The target was the acyl carrier protein of Henriciella sp.

Target sequence: MQINPDLILDYFGNELFIDTSEITNETVLFSSGLIDSFNMINLIMFIEETCQTKITPSEITLDNLDSIEKILTFLSDRSTGD

Starting antibody Fv, numbered sequentially along each chain: VH: EVQLQESGAELMKPGASVKISCKATGYTVADHHTEWIKQRPGHSLEWIGEIFPKRGYIYYNEKVKGKVTFTADASSNTAYMQLSSLTSEDSAVYYCARAAEAGNYWGQGTTLTVSS VL: DIELTQSPATLSVTPGDSVSLSCRASQSVDFFLHWYQQKSHESPRLLIKYGSSRASGIPSRFSGSGSGTDFTLSINSVETEDFGVYFCQQTLSEQETFGGGTKLDIK

The two are predicted to dock like this:
């Protein structure tokens, strides 16, 4: 299954109970405090289950995860290889 | 249906090398992490390392650095683990598995016996 | 390396009993702790990932709790098919490790 912005927003609203009305693809998620570290693990599990992949601890970085845009870029780079 | 099929049991002499295979069915091995786990009789599980072929990601347990090499072949959809300079401490069952985070699929195990 | 210490080493119970198995990490692994079951002559089977999330197809009598250094696997009303060895695994460190296991025996 491919992940897209709407799937991530639906997860935020439905499973994490976050108000998504002002969240854009560029919204800072973790370093802003909008999403805490517990919910970061829940997001990682959601991505792993949806994409059927492993996210290694070294890949759990703000550069990869701190916005929807960064998450999607990170996942796109994984599927095409370097 | 997802399956991992490992190669058969191996009886080897000290100092030799062996290559254990892990053929994937139901998914493309190049698109996933494949982990390798060792279990000596009566002992716990020991993580050996992992490979993600498409990304060129390979990571070995530091304790086996220089003894183990992971490869994968896209045309046969098979991951491999080669063990070199075998000793009696390498006698174990070796599992390949798809990472726990990506699902729960394990090979049936390959028994390696190293004896003089 | 992060050491995982499982206790007790062996636990003898009667079907229907409820049990708790402990896994203690030598340093925090946050939530990067997973539980496996291994029956005799079988490959391990994932039960719980990330401390508390049941893997697909795992009965609700299995539950996990804890974070950081102290984790518990609980089995409510043990069934005969539950006997075997249980291992914890941490994946926070790139040097992944397993615990020594807890053997669940029939009394």
């Amino acid at each position: 299954m491919q992940i897209n912005p709407d799937l991530i927003l639906d997860y935020f609203g439905n499973e994490l109970f976050i108000d998504t009305s002002e969240i854009t693809n560029e919204t800072v998620l973790f370093s802003s405090g909008l999403i805490d570290s517990f919910n970061m693990i829940n997001l990682i599990m959601f991505i792993e289950e949806t994409c059927q992949t492993k996210i290694t601890p070294s890949e759990i970085t703000l550069d990869n995860l701190d916005s929807i845009e960064k998450i999607l870029t990170f996942l796109s780079d994984r599927s095409t290889g370097d | 249906e997802v399956q991992l099929q490992e190669s058969g049991a191996e009886l080897m002499k000290p100092g030799a090398s062996v290559k254990i295979s892990c053929k994937a069915t139901g998914y493309t091995v190049a698109d996933h992490h494949t982990e390798w786990i060792k279990q000596r009789p009566g002992h716990s599980l020991e993580w050996i390392g992992e490979i993600f072929p498409k990304r060129g990601y390979i990571y070995y347990n530091e304790k086996v650095k220089g003894k183990v090499t992971f490869t994968a072949d896209a045309s046969s959809n098979t991951a491999y683990m080669q063990l070199s300079s075998l000793t009696s401490e390498d006698s174990a069952v070796y599992y390949c598995a798809r990472a726990a985070e990506a699902g729960n699929y394990w090979g049936q195990g390959t028994t390696l016996t190293v004896s003089s | 390396d992060i050491e995982l210490t499982q206790s007790p080493a062996t636990l003898s119970v009667t079907p229907g009993d409820s049990v708790s198995l402990s896994c203690r990490a030598s340093q925090s692994v946050d939530f990067f702790l997973h539980w496996y079951q291994q029956k005799s002559h079988e490959s391990p089977r994932l039960l719980i990932k990330y401390g508390s999330s049941r893997a697909s197809g795992i009965p609700s009598r299995f539950s996990g709790s804890g974070s950081g250094t102290d984790f518990t696997l609980s089995i409510n009303s043990v069934e005969t098919e539950d006997f075997g060895v249980y291992f914890c695994q941490q994946t926070l460190s790139e040097q992944e490790t397993f615990g020594g296991g807890t053997k669940l025996d029939i009394k």

All the structures and binding outcomes that follow came from computation, and none was measured.

We began with VL Tyr50 to Leu, in CDR-L2, which was predicted to diminish binding sharply. The tyrosine had rested against Met45 and Glu48 on a target helix and hydrogen-bonded to Glu48. With leucine, the complex could no longer be modelled with confidence. Leucine is hydrophobic but has neither the ring nor the hydroxyl, so either loss may have mattered. The starting design remained our reference, the best so far.

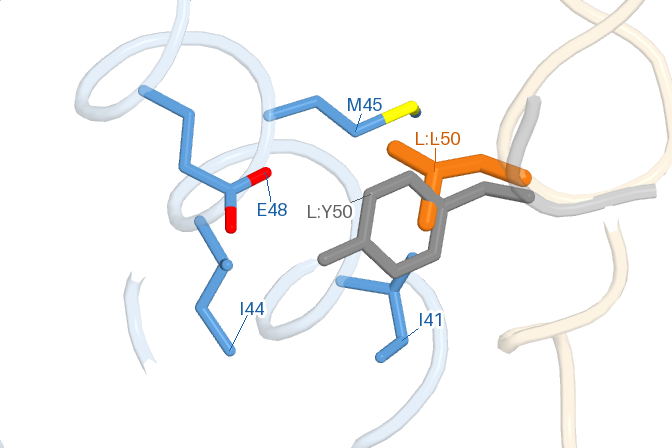
VL Tyr50 to Leu, overlaid on the earlier pose near target Ile41, Met45 and Glu48, with the old side chain gray, the new one orange and target residues blue. In every panel, a dashed line is a polar contact in that particular model; the text counts only contacts that most of the models share.

VH Glu101 to Ser, in CDR-H3, was predicted to boost binding. The glutamate had lain against target Lys54 and Glu48, putting two negative charges close together. Serine kept the contact with Glu48 and hydrogen-bonded to it, so relief of that repulsion was a likely reason for the gain. Elsewhere, VH Arg55 picked up a salt bridge to target Asp77. This design became the reference.

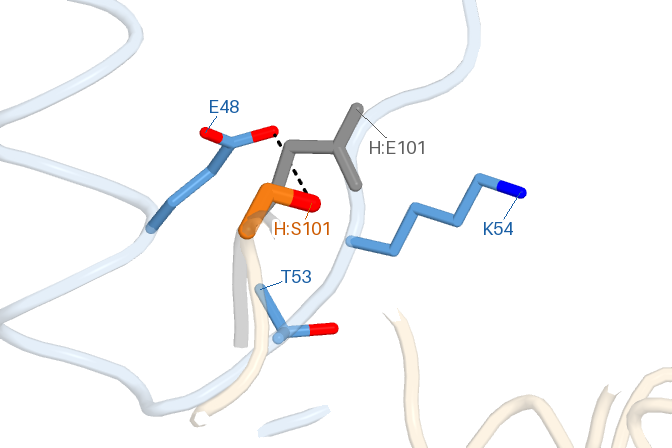
VH Glu101 to Ser, with target Glu48, Thr53 and Lys54.

Next came VH Arg55 to Trp together with VH Ser101 to Pro, and predicted binding fell steeply. Arg55, in CDR-H2, had formed salt bridges with target Glu59 and Asp77, which tryptophan cannot make, and proline lacks the hydroxyl that serine offered target Glu48. No reliable pose emerged, and this design alone could not divide the blame. We kept the reference.

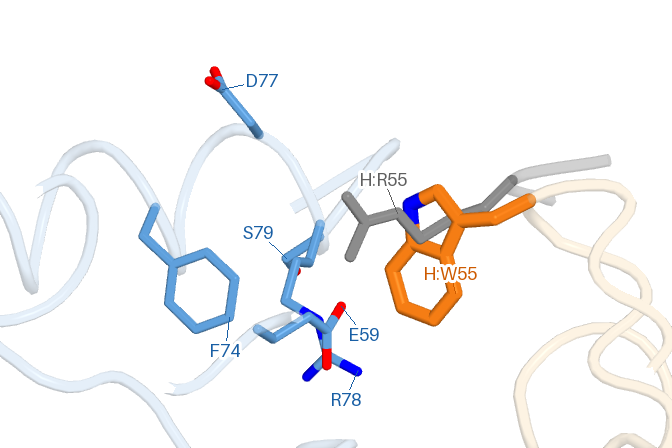
VH Arg55 to Trp, with target Glu59, Asp77 and Arg78.

With VL Tyr50 to Asp, the prediction was for greatly diminished binding. Again the placement of the antibody was uncertain. Aspartate would give up the ring against target Met45 and bring a negative charge toward target Glu48. Since leucine had also fared badly, the site seemed to need the tyrosine's combination of aromatic surface and hydrogen bonding. Tyr50 stayed.

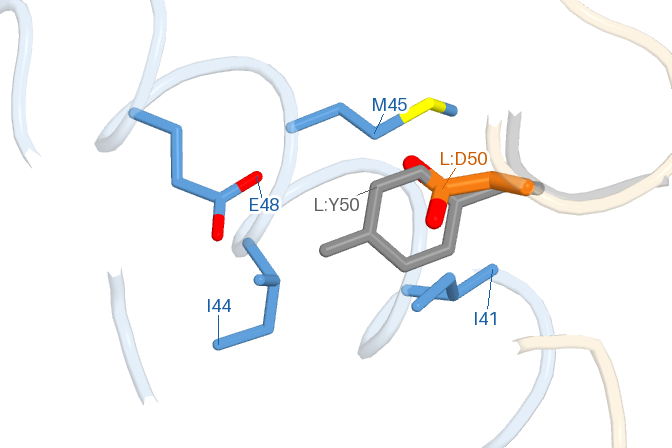
VL Tyr50 to Asp, overlaid on the earlier pose near target Ile41, Met45 and Glu48.

VH Phe52 to Trp, in CDR-H2, left predicted binding essentially unchanged. The phenylalanine had made no consistent contact, whereas the larger indole reached target Arg78. Meanwhile VH Arg55 lost its salt bridge to target Glu59, perhaps cancelling the benefit. The reference did not change.

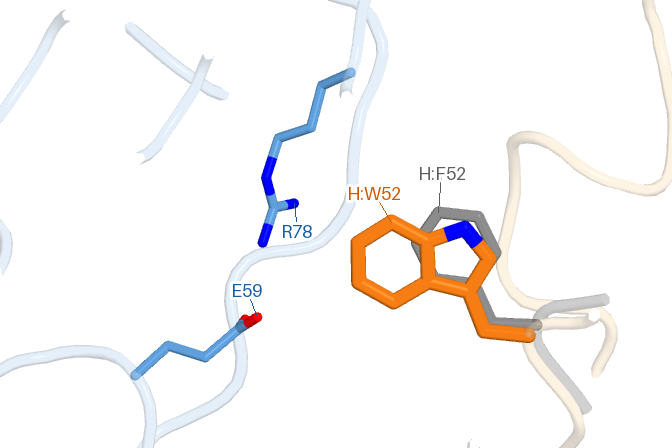
VH Phe52 to Trp, with target Glu59 and Arg78.

Combining VH His33 to Tyr with VH Ser101 to Pro made little difference to predicted binding. In CDR-H1, Tyr33 kept the histidine's contact with target Lys54, reached target Thr56 and hydrogen-bonded to target Glu59. Pro101 lay against target Glu48 and Lys54 but lost the serine's hydrogen bond. Proline was tolerable in this company, which made VH Trp55 the likelier cause of the earlier drop. Neither substitution was kept.

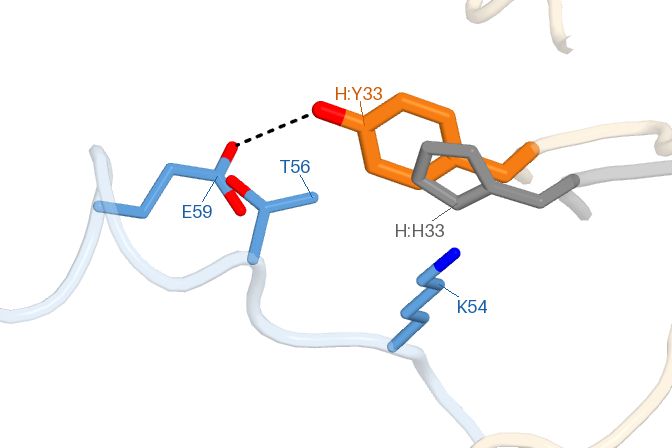
VH His33 to Tyr, with target Lys54, Thr56 and Glu59.

For VL Ser52 to Phe, in CDR-L2, the model predicted a boost in binding. Serine had had no lasting contact with the target. The new ring settled against target Phe38, Ile41 and Met45, a hydrophobic helical face, and covering that surface probably explained the gain. It came even though VH Arg55 traded both salt bridges for a hydrogen bond to the backbone of target Asp77 and contact with target Arg78. We took this as the new reference.

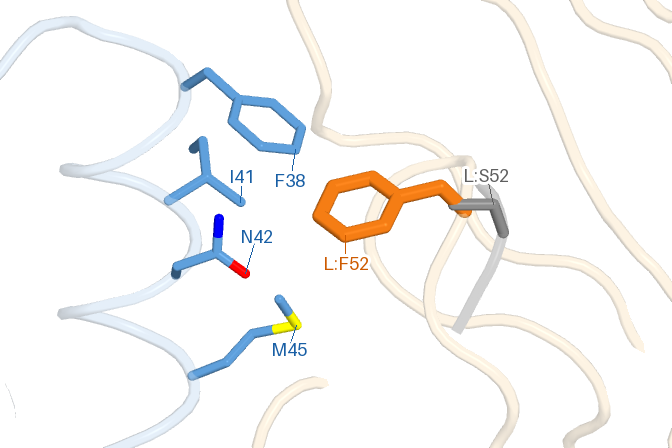
VL Ser52 to Phe, with target Phe38, Ile41, Asn42 and Met45.

VH Phe52 to Trp, now paired with VH Arg55 to Lys, was predicted to boost binding. Trp52 leaned on target Arg78, which phenylalanine had only grazed. Lys55 kept the arginine's contacts with target Asp77 and Arg78, and added a hydrogen bond to the backbone of Thr80 and a salt bridge to Asp82 in the target's C-terminal tail. Tryptophan alone had been neutral on an earlier reference, but lysine was never tested alone, so the credit belonged to the pair. Both entered the reference.

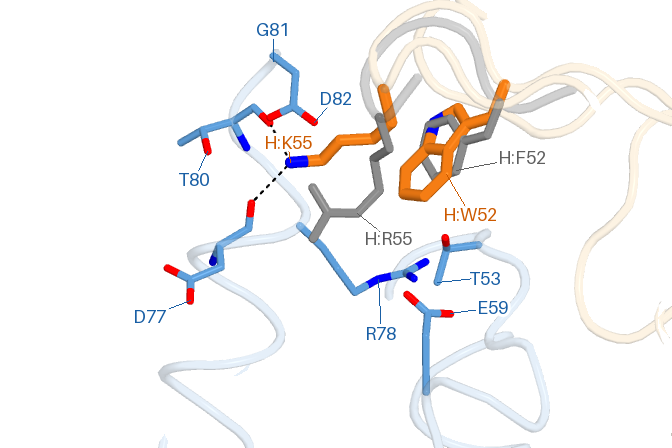
VH Phe52 to Trp and VH Arg55 to Lys, with target Asp77, Arg78, Thr80 and Asp82.

On its own, VH His33 to Tyr had no clear effect on predicted binding. The ring again added target Thr56 to the contact with target Lys54, this time without the hydrogen bond to Glu59, while VH Ala100 slipped off target Gln52. The extra reach apparently bought little, and histidine stayed.

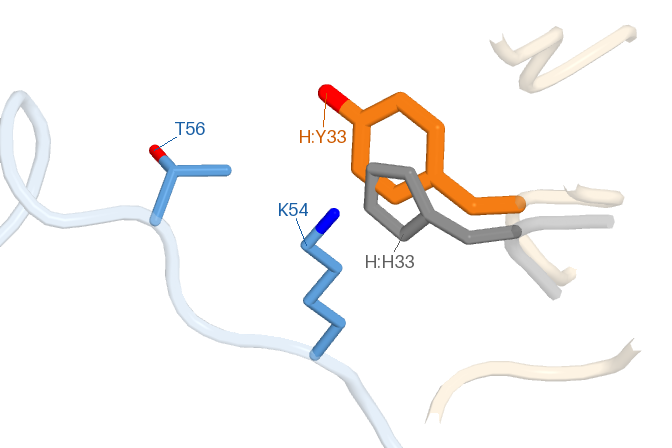
VH His33 to Tyr, with target Lys54 and Thr56.

VH Trp52 to Asn was expected to diminish binding severely. The small polar side chain no longer held target Arg78. Nearby, VH Lys54 lost its contacts with target Ser79, Thr80 and Asp82. Since phenylalanine and tryptophan had both served here, an aromatic ring probably helped support this loop against the target's tail. We retained tryptophan.

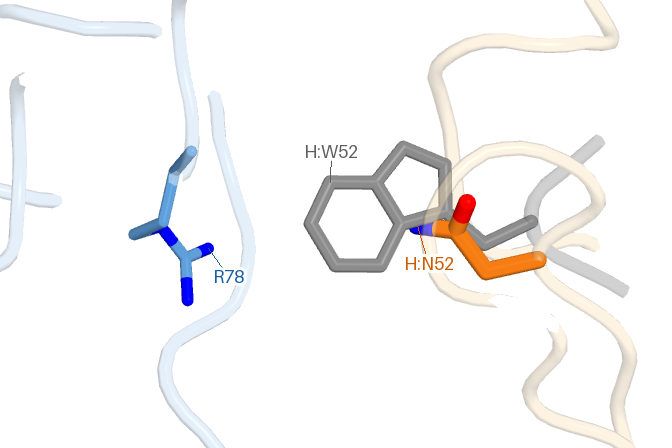
VH Trp52 to Asn, with target Arg78.

After VL Glu96 to Gln, in CDR-L3, predicted binding stayed about level. Glutamate had formed a salt bridge with target Lys54, and the neutral amide scarcely reached it. That lysine also had VH Glu35 and VH Glu50 as partners, which may have made a third acid dispensable. The reference stood.

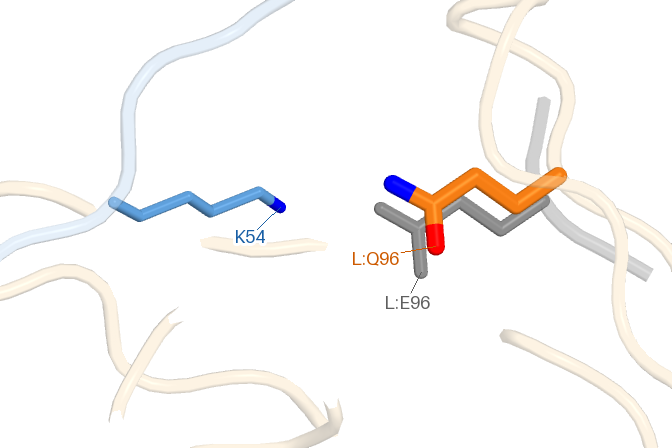
VL Glu96 to Gln, with target Lys54.

VH His33 to Glu with VH Ala100 to Asp was predicted to diminish binding by a wide margin. Glu33 made a new salt bridge to target Lys54, but VH Glu50 lost its own. Asp100, in CDR-H3, gave up the alanine's contact with target Gln52, and VH His32 lost its hydrogen bond to that residue's backbone. Perhaps the region had become too crowded with negative charge, though either substitution could have been responsible. Both were dropped.

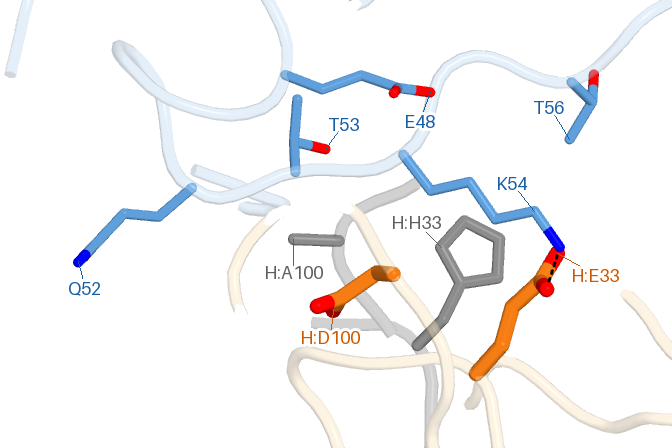
VH His33 to Glu and VH Ala100 to Asp, with target Glu48, Gln52 and Lys54.

When we combined VH His32 to Tyr and VL Phe32 to Tyr, predicted binding diminished. In CDR-H1, tyrosine still touched target Gln52 but lacked the histidine's hydrogen bond to its backbone. In CDR-L1, tyrosine kept the contacts with target Ile41, Pro57 and Ile60, while adding a hydroxyl to nonpolar surroundings. Either change might have been costly, and we kept neither.

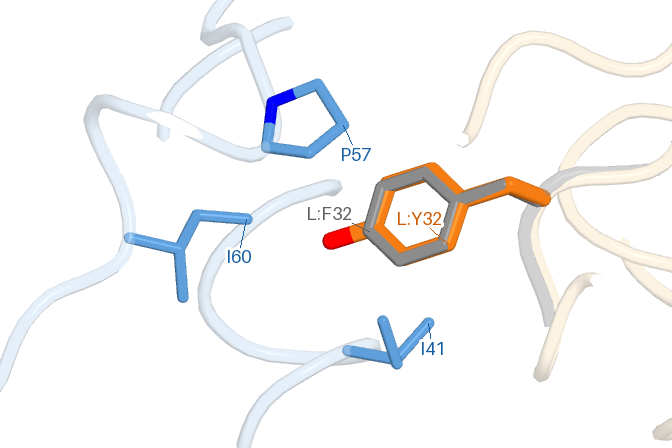
VL Phe32 to Tyr, with target Ile41, Pro57 and Ile60.

VH Asn104 to Tyr plus VL Phe32 to Val brought a large predicted loss of binding. Asn104, in CDR-H3, had only brushed target Gln52, whereas VL Phe32 had spanned target Ile41, Pro57 and Ile60. Valine was plausibly too short for that job, but with no dependable pose, the bulky new tyrosine could not be cleared. The reference was unchanged.

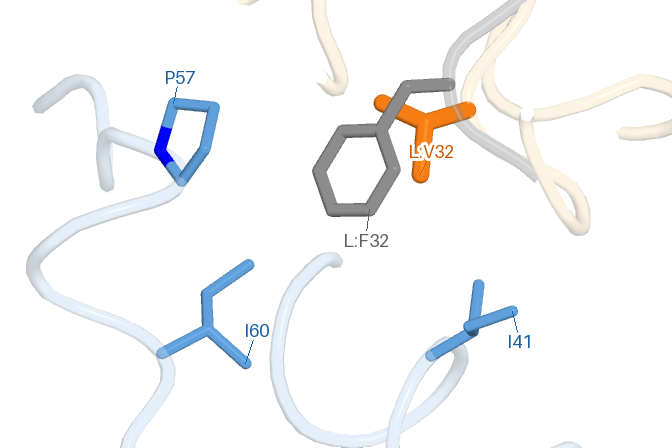
VL Phe32 to Val, with target Ile41, Pro57 and Ile60.

Together, VH Ala100 to Val and VL Ser53 to Ala were predicted to boost binding. Each kept its predecessor's partner, target Gln52 for Val100 and target Met45 for Ala53 in CDR-L2. VH Arg98 shifted its hydrogen bond onto the backbone of target Gln52. These contacts did not really explain the gain, although slightly more hydrophobic side chains may have fitted better. The pair went into the reference.

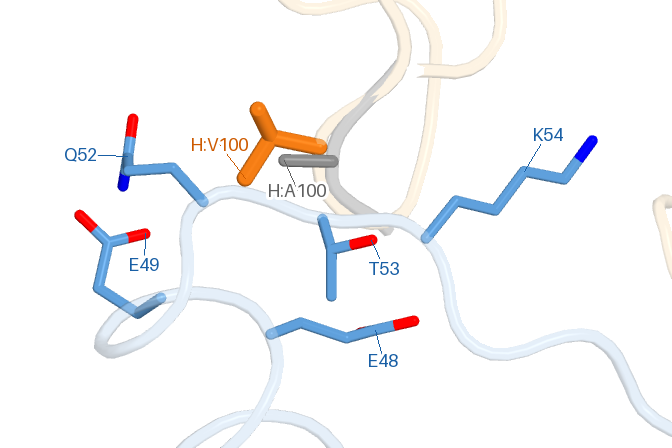
VH Ala100 to Val, with target Glu48, Gln52 and Thr53.

VH Gly103 to Leu, in CDR-H3, was predicted neither to boost nor to diminish binding appreciably. Neither residue made steady contact with the target, and the only addition was VH Val100 touching target Glu48. Glycine stayed.

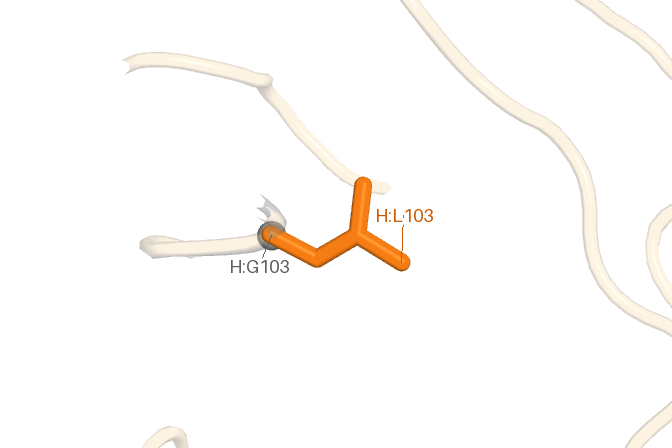
VH Gly103 to Leu, with no target residue near enough to draw.

The best design overall therefore carried VH Trp52, Lys55, Val100 and Ser101, with VL Phe52 and Ala53. Its interface was modelled with confidence, and it was predicted to bind far better than the start.

Final sequence: VH: EVQLQESGAELMKPGASVKISCKATGYTVADHHTEWIKQRPGHSLEWIGEIWPKKGYIYYNEKVKGKVTFTADASSNTAYMQLSSLTSEDSAVYYCARAVSAGNYWGQGTTLTVSS VL: DIELTQSPATLSVTPGDSVSLSCRASQSVDFFLHWYQQKSHESPRLLIKYGFARASGIPSRFSGSGSGTDFTLSINSVETEDFGVYFCQQTLSEQETFGGGTKLDIK

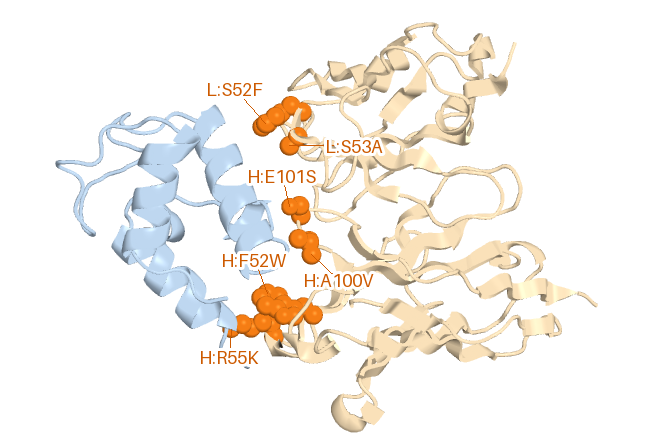
The final complex, with the target pale blue, the binder pale orange and the side chains changed from the start as orange spheres.

So what did this target want? On its hydrophobic surface of Phe38, Ile41, Met45, Pro57 and Ile60, the predictions favored aromatic rings: phenylalanine at VL 31, 32 and 52, and above all tyrosine at VL 50, which also hydrogen-bonded to target Glu48. Beside that glutamate, they favored a neutral residue such as serine at VH 101.

In the target's central loop, Lys54 was met by VH Glu35, VH Glu50 and VL Glu96, though the last could be neutralized at little predicted cost. The backbone of target Gln52 was held by VH His32 and VH Arg98. Valine at VH 100 and alanine at VL 53 were favored as a pair. At the target's C-terminal end, the preferred arrangement was an aromatic ring at VH 52 against Arg78, with VH Lys54 and Lys55 along the tail.

The predictions argued against giving up the ring at VL 50 or VH 52, and against an acid at VH 101. Less firmly, because these came in pairs, they argued against tryptophan at VH 55, replacing VH His32 or VL Phe32, and adding more acids around target Lys54 and Gln52.